# Nanobody substitutions against a Bacteroidota HPt domain-containing protein

Target, an HPt domain-containing protein from Bacteroidota: MEQPNLNYIKELSGGDAGFEKKLIGVVQTELPQEIAEYEGNMNDSAFAKAAENVHKIKHKLGIVGLEKGYELAIAYEDELKEGKSTLKEEFDSILTAVIHFIKDL

Starting nanobody (VHH), numbered sequentially along the chain: QVKLEESGGGLVQAGGSLRLSCAASGSISRISVYGWFRQAPGKEREFVADIWVFRGSTYYADSVKGRFTIYRDNYKNTVYLQMNSLKPEDTAVYYCNAEDFVRSVEYWGQGTQVTVSS

Predicted starting complex, target first:
Amino acid sequence: MEQPNLNYIKELSGGDAGFEKKLIGVVQTELPQEIAEYEGNMNDSAFAKAAENVHKIKHKLGIVGLEKGYELAIAYEDELKEGKSTLKEEFDSILTAVIHFIKDL
Amino acid sequence: QVKLEESGGGLVQAGGSLRLSCAASGSISRISVYGWFRQAPGKEREFVADIWVFRGSTYYADSVKGRFTIYRDNYKNTVYLQMNSLKPEDTAVYYCNAEDFVRSVEYWGQGTQVTVSS
């Protein structure tokens, strides 16, 4: 089972500790808000807008090293655009794991 | 600012191949991922493929998996989409895309038309 991690952030930062901290900060600041918007749109059955939220969220999943989570989010974004939500439970499970991960940073 | 310039589109017969190019310039040092999207008339823009900087991971839509290959040339700052076994359903405007994670902004090219005739 893959786990969120900072390996990609460190590679993208190239050893620049200041830039690494900024990248972590962007995730910590933006992801909770993006998840809240996603949840609101799903509660309203606004699947097209939820897909826009998933688009932004998936990039944060990729940034924290979730390669399979990123692939799932691609499929989930696409099905939401078609009015389907069959991957919701699996996607939400990933969000829970990432939120716990970024709180401990 | 980041500028993305696509090229390589055109008219091709079904079963044929094309290679799209996307030249990136400007403030590109912090781009995390480059990708291709496409939009057919009357349809939503849809994901085709992307590639992650440094990590090199690639991802594909199911509809193109096995037929399309995305890759980068780091020296030229150019992203390519090799499209093989083209089908009429692949007819669309193809857009290059880049994600600047730190600024929370996406950049888009102006698009290149791909037309696949039967």
């Amino acid at each position: 089972m893959e786990q969120p991690n900072l390996n990609y952030i460190k590679e993208l930062s190239g050893g620049d500790a200041g830039f690494e901290k900024k990248l972590i900060g962007v995730v910590q600041t933006e992801l909770p808000q993006e998840i809240a918007e996603y949840e609101g749109n799903m509660n309203d059955s606004a699947f097209a807008k939820a897909a826009e939220n998933v688009h932004k969220i998936k990039h944060k999943l990729g940034i924290v090293g979730l390669e399979k989570g990123y692939e799932l989010a691609i499929a989930y974004e696409d099905e939401l655009k078609e009015g389907k939500s069959t991957l919701k439970e699996e996607f939400d499970s990933i969000l829970t794991a990432v939120i716990h991960f970024i709180k401990d940073l | 600012q980041v500028k993305l310039e696509e090229s390589g589109g055109g008219l091709v017969q079904a079963g044929g191949s094309l290679r799209l190019s996307c030249a990136a310039s400007g403030s590109i040092s912090r781009i995390s991922v480059y990708g291709w999207f496409r939009q057919a008339p009357g349809k939503e823009r849809e994901f085709v493929a992307d590639i992650w900087v440094f990590r090199g991971s690639t991802y594909y839509a199911d509809s193109v998996k096995g037929r399309f290959t995305i890759y980068r040339d780091n020296y030229k700052n150019t992203v390519y989409l090799q499209m093989n076994s083209l089908k009429p359903e692949d007819t669309a405007v193809y857009y290059c895309n880049a994600e600047d994670f730190v600024r929370s902004v996406e950049y888009w090219g102006q698009g290149t038309q791909v037309t696949v005739s039967s």

All structures and effects on binding described here are computed, and none is measured.

## Positions 99, 59 and 106

E99Y, in the nanobody's CDR3, improves predicted binding. Both the glutamate and the tyrosine rest against target H59, but an aromatic ring offers the histidine a broader, uncharged surface, which may explain the gain. Nearby, binder F101 now also reaches target H59. This mutant becomes the current lead.

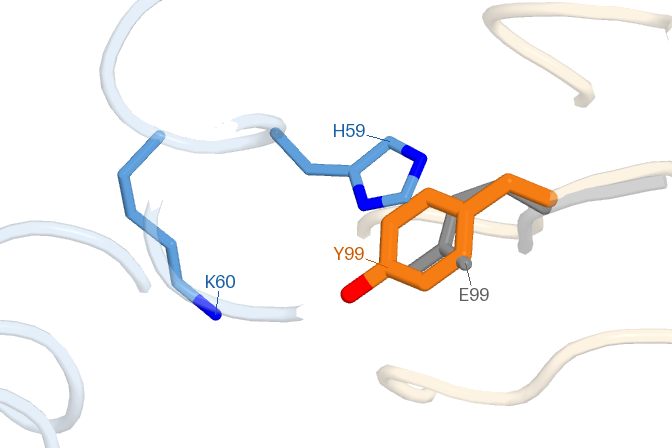
E99Y beside target H59 and K60, with the old side chain gray, the new one orange and target residues blue. These views use one predicted model apiece and draw its polar contacts as dashes; the text goes by what most predictions agree on, which may be fewer bonds.

Y59F+Y99P reduces predicted binding. In CDR2, phenylalanine keeps the tyrosine's contacts with target E67, Y70, E71 and I74 but lacks the hydroxyl and loses the hydrogen bond to the E67 backbone. Proline at 99 still touches target H59, although it removes the aromatic ring and constrains the loop. Either substitution could be responsible, and neither is kept.

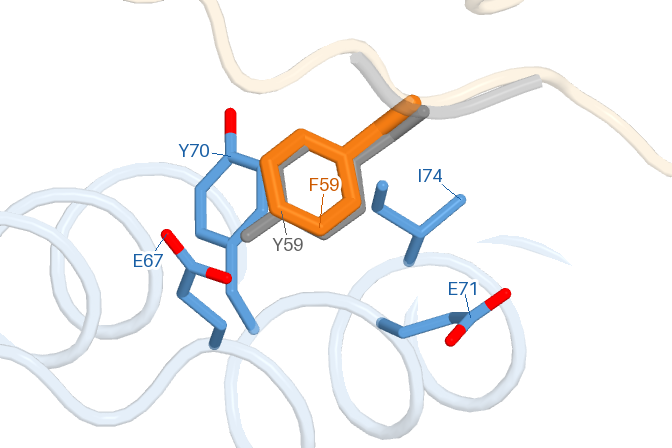
Y59F with target E67, Y70, E71 and I74.

Predicted binding is also reduced by Y99D+E106D, both in CDR3. D99 adds a hydrogen bond to target H59, while the shortened D106 keeps its hydrogen bond to target H55 but no longer lies against that residue. The pair may give up more in surface contact with these histidines than it gains in polar bonding.

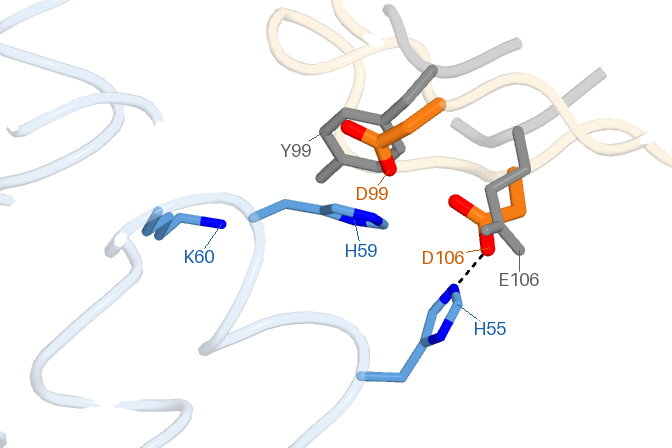
Y99D+E106D with target H55, H59 and K60.

## Positions 101 and 99 in CDR3

With F101L, predicted binding is improved. The phenylalanine contacts target L23, V26, V27, H59, K60 and I63, whereas the leucine retains only H59 and I63, so added contact at this position cannot explain the result. A smaller side chain may let the nanobody settle differently: framework E44 and R45 now reach target K81, while the backbones of binder S32 and V53 lose their hydrogen bonds to target Y8. The current lead is now E99Y+F101L.

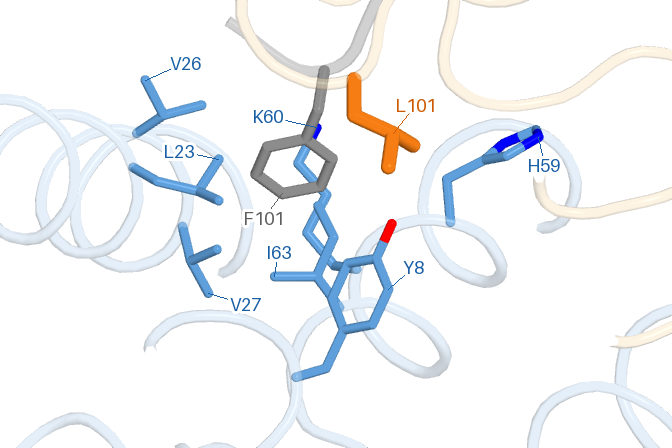
F101L with target Y8, L23, V26, V27, H59, K60 and I63.

Y99R sharply reduces predicted binding. Arginine stays against target H59 and forms a hydrogen bond with it, but framework F37 loses contact with target H55. A positive charge may be poorly suited to a surface that carries target K56, K58 and K60, and the flexible side chain lacks tyrosine's aromatic face.

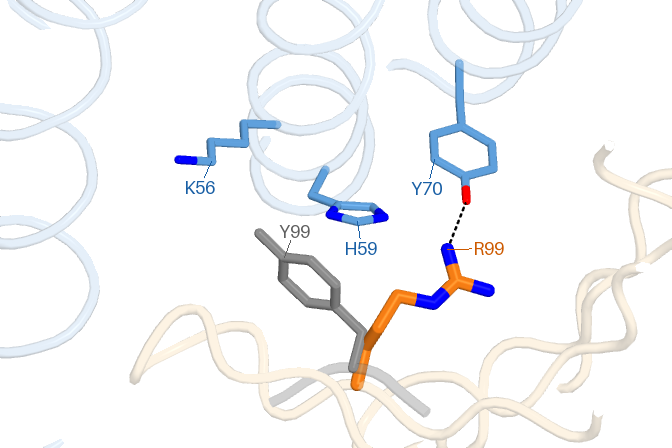
Y99R with target K56, H59 and Y70.

## CDR2 and the CDR3 positions 102 and 104

For Y59L+S104L, the reduction in predicted binding is large. Leucine at 59 keeps target Y70 and E71 but no longer reaches I74. In CDR3, S104 hydrogen-bonds to target E30 and K60, whereas L104 merely sits against them and V26. Placing a nonpolar group beside these charges is plausibly costly, although this mutant alone cannot separate the two effects.

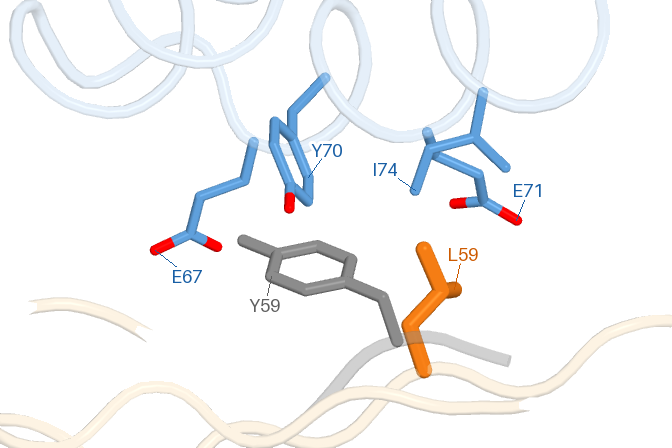
Y59L with target E67, Y70, E71 and I74.

F54Y+Y59S, both in CDR2, lowers predicted binding. Tyrosine at 54 stays on target E11 and L12 but loses Y8. Serine at 59 makes a hydrogen bond to target E71, yet is too short to cover Y70 and I74. The new bond apparently does not compensate for the surface lost across the two positions.

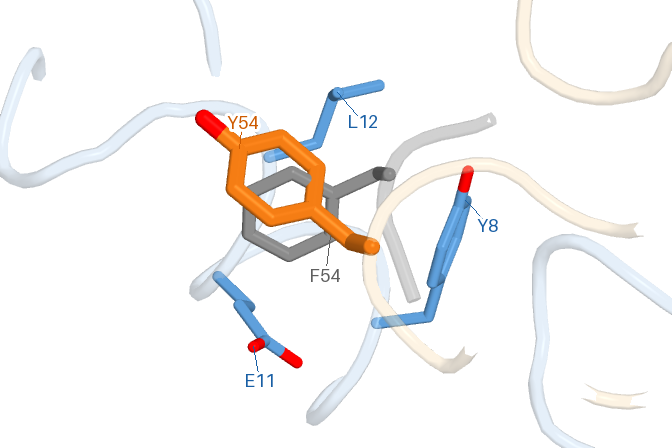
F54Y with target Y8, E11 and L12.

Predicted binding falls steeply with W52S+V102I. The CDR2 tryptophan spans target Y8, G62 and Y70, while serine only grazes Y8. Isoleucine at 102 keeps the valine's contacts with target F19 and K22 and adds L23. The space vacated by the indole is the likelier cause, though the substitutions are not tested separately.

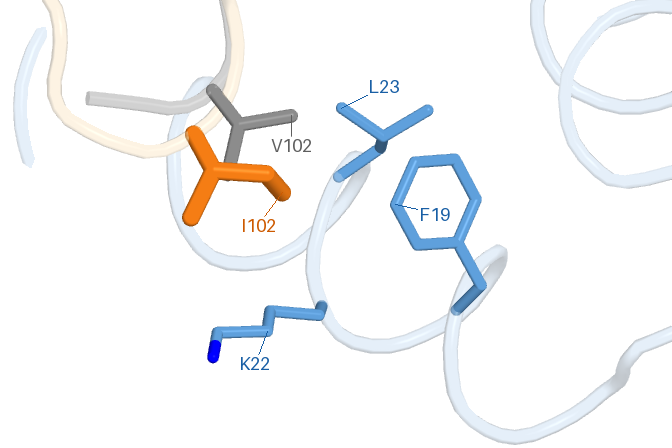
V102I with target F19, K22 and L23.

Y59L on its own reduces predicted binding. The leucine again holds target Y70 and E71 and misses I74, suggesting that this stretch of helix prefers the reach of an aromatic ring. The reduction is smaller than for Y59L+S104L, which implies that S104L carries a cost of its own in that mutant.

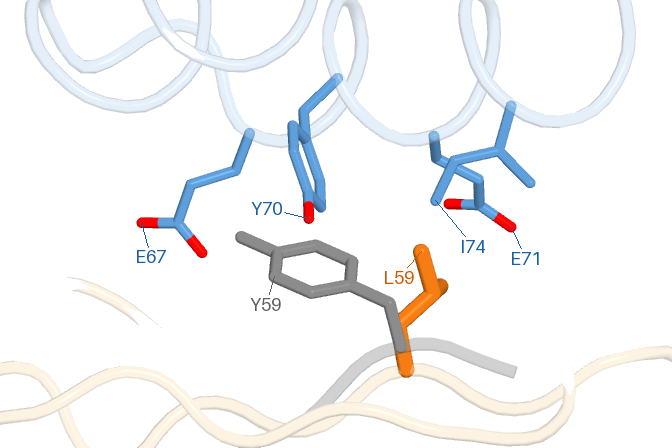
Y59L alone, with target E67, Y70, E71 and I74.

F54W+Y59H greatly reduces predicted binding. Tryptophan at 54 touches the same target residues as phenylalanine, Y8, E11 and L12. The histidine at binder position 59 keeps target Y70, E71 and I74 and adds a hydrogen bond to E67. These contacts do not explain the drop, for which extra bulk at 54 and a more polar ring at 59 are both candidates.

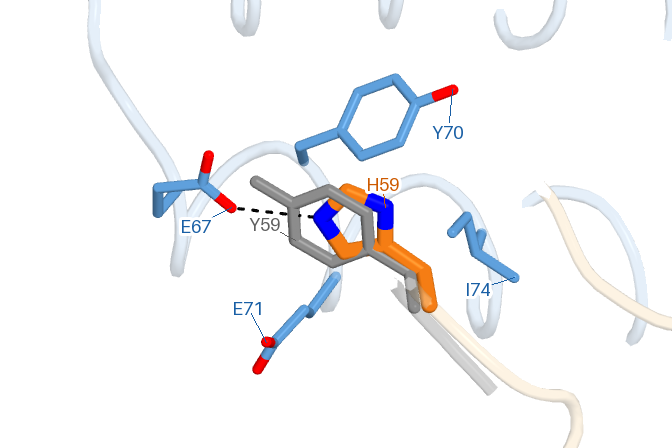
Y59H with target E67, Y70, E71 and I74.

R55N, in CDR2, leaves predicted binding essentially unchanged. Asparagine preserves the contact with target Y8 but gives up the arginine's salt bridges to target E11 and E67. Those bridges appear to contribute little net benefit, as often happens when water competes for charged groups. The current lead retains R55.

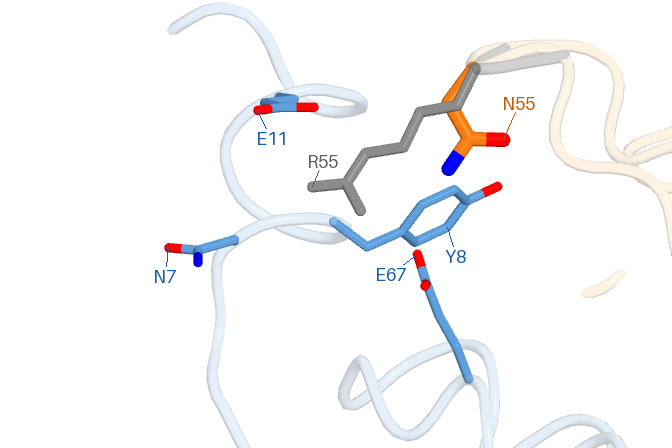
R55N with target N7, Y8, E11 and E67.

## Residues facing target H59, Y8 and Y70

Y99W causes a large reduction in predicted binding. The indole lies against target H59 and hydrogen-bonds to it, but binder S104 loses its bond to target K60 and binder F54 leaves target Y8. The larger ring may disturb the surrounding fit. Aspartate, arginine and tryptophan at 99 all bond to the histidine, yet none of those mutants matches its tyrosine parent.

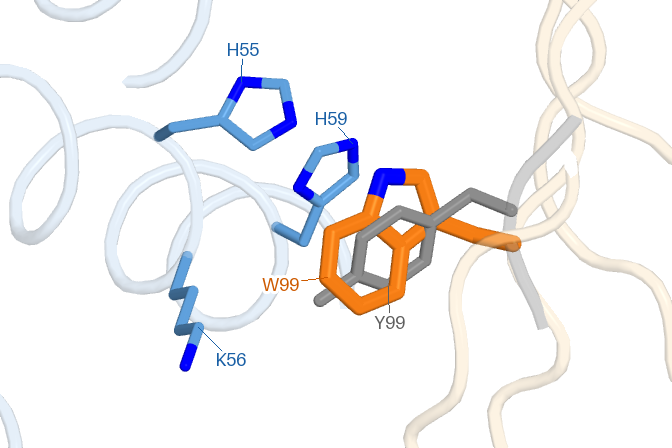
Y99W with target H55, K56 and H59.

With W52A+F54Y, predicted binding is strongly reduced. Alanine loses the tryptophan's contacts with target G62 and Y70 and scarcely reaches Y8. Tyrosine at 54 retains target Y8 and L12 but not E11. Both mutants that shrink position 52 fare very poorly, which points to a need for the large ring, although each carries a second substitution. Glycine has no side chain, so target G62 plausibly leaves room that the indole fills.

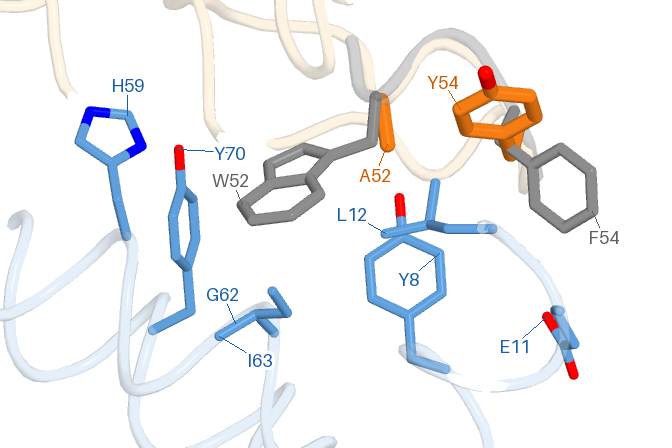
W52A+F54Y with target Y8, E11, L12, H59, G62, I63 and Y70.

Y59L+L101S reduces predicted binding. Leucine at 59 once more falls short of target I74, while serine at 101 keeps target I63 and loses H59. The decline is broadly like that of Y59L alone, so the small polar residue at 101 seems to add little further penalty.

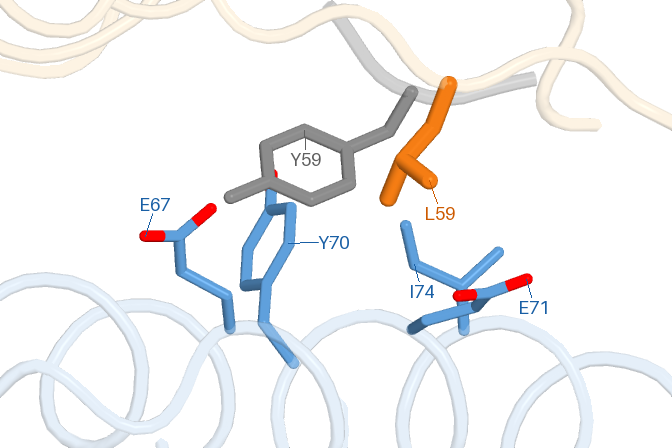
Y59L from the Y59L+L101S mutant, with target E67, Y70, E71 and I74.

## CDR3 positions 104 and 101

Predicted binding is much reduced by S104Y. The serine's hydrogen bonds to target E30 and K60 are replaced by ring contacts with target E30 and K56 and a hydrogen bond to E34. Tyrosine supplies a hydroxyl too, but holds it much farther from the backbone. Together with the leucine result, this suggests that the site favors a short polar side chain.

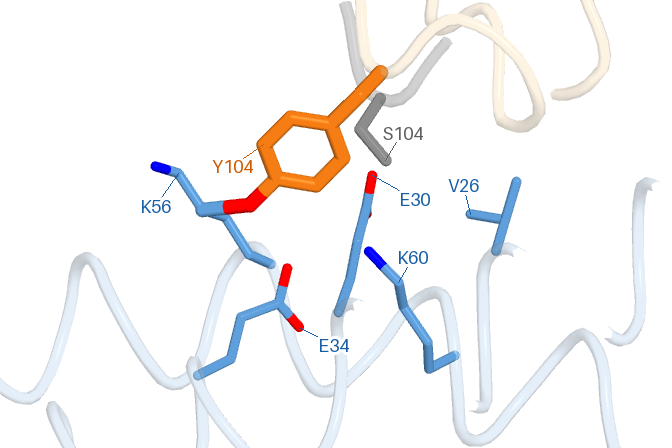
S104Y with target V26, E30, E34, K56 and K60.

L101D leaves predicted binding about the same. Aspartate keeps target I63 and loses H59, while in CDR1, binder R30 regains target F19 and binder S32 regains target Y8. Tolerance of a charge here suggests that the benefit of F101L comes more from removing bulk than from leucine's hydrophobicity. L101 stays in the current lead.

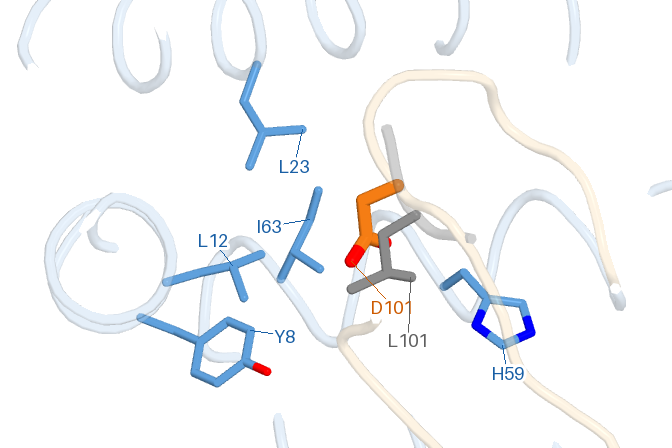
L101D with target Y8, L12, L23, H59 and I63.

## CDR2 positions 54 and 57

For F54H, predicted binding is effectively unchanged. Histidine remains against target E11 and L12 and exchanges the Y8 contact for a hydrogen bond to the E11 backbone. These changes may roughly cancel, and the position evidently does not require phenylalanine. The substitution is not carried forward.

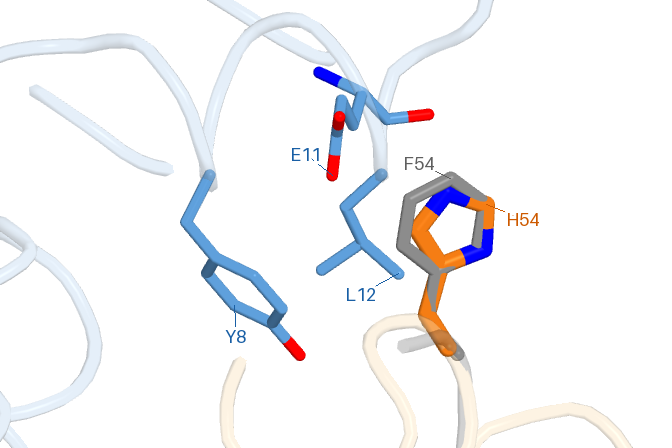
F54H with target Y8, E11 and L12.

F54L+S57N improves predicted binding. Leucine preserves the phenylalanine's contacts with target Y8, E11 and L12, and asparagine at 57, like the serine before it, only brushes target E67. Framework K65 gains a salt bridge to target E71, but that bridge also appears in poorer mutants. A more compact fit at 54 is possible, though the contacts offer no clear explanation and neither substitution can be credited alone. Both are kept.

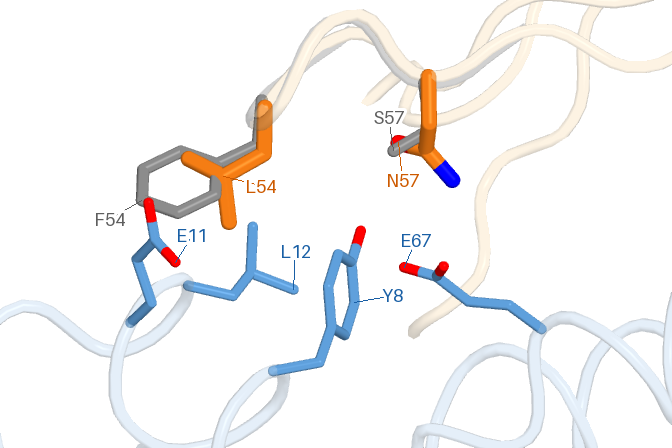
F54L+S57N with target Y8, E11, L12 and E67.

## The complete interface

The best design overall is F54L+S57N+E99Y+F101L. Its predicted binding is greatly improved over the starting nanobody, and its interface is modelled with confidence.

Final sequence: QVKLEESGGGLVQAGGSLRLSCAASGSISRISVYGWFRQAPGKEREFVADIWVLRGNTYYADSVKGRFTIYRDNYKNTVYLQMNSLKPEDTAVYYCNAYDLVRSVEYWGQGTQVTVSS

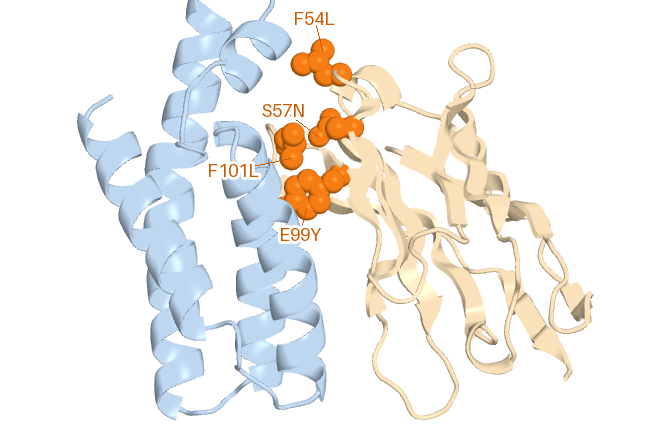
The whole final complex, with the target pale blue, the nanobody pale orange and side chains that differ from the start as orange spheres.

Against this target, the predictions favor tyrosine at binder position 99, facing target H59, and tyrosine at binder position 59, lying along target E67, Y70, E71 and I74. They also appear to favor tryptophan at 52, spanning target Y8, G62 and Y70, and they prefer serine at 104, where it bonds to target E30 and K60. Position 101, beside target I63, does better with less bulk than phenylalanine and accepts leucine or aspartate. Position 54, on target Y8, E11 and L12, tolerates histidine and carries leucine in the best design, paired with N57. The charge at 55 appears dispensable.

In the final model, these positions are supported by binder D50 on target Y70, binder V102 on target F19, binder F37 and E106 on target H55, and binder F47 on target I74, although none is varied on its own.

The predictions argue against arginine or tryptophan at 99, leucine at 59, bulky residues at 104 and, with less direct evidence, small residues at 52. They give little support to trading a well-fitting side chain for an extra hydrogen bond, since size and shape appear to matter more on this surface.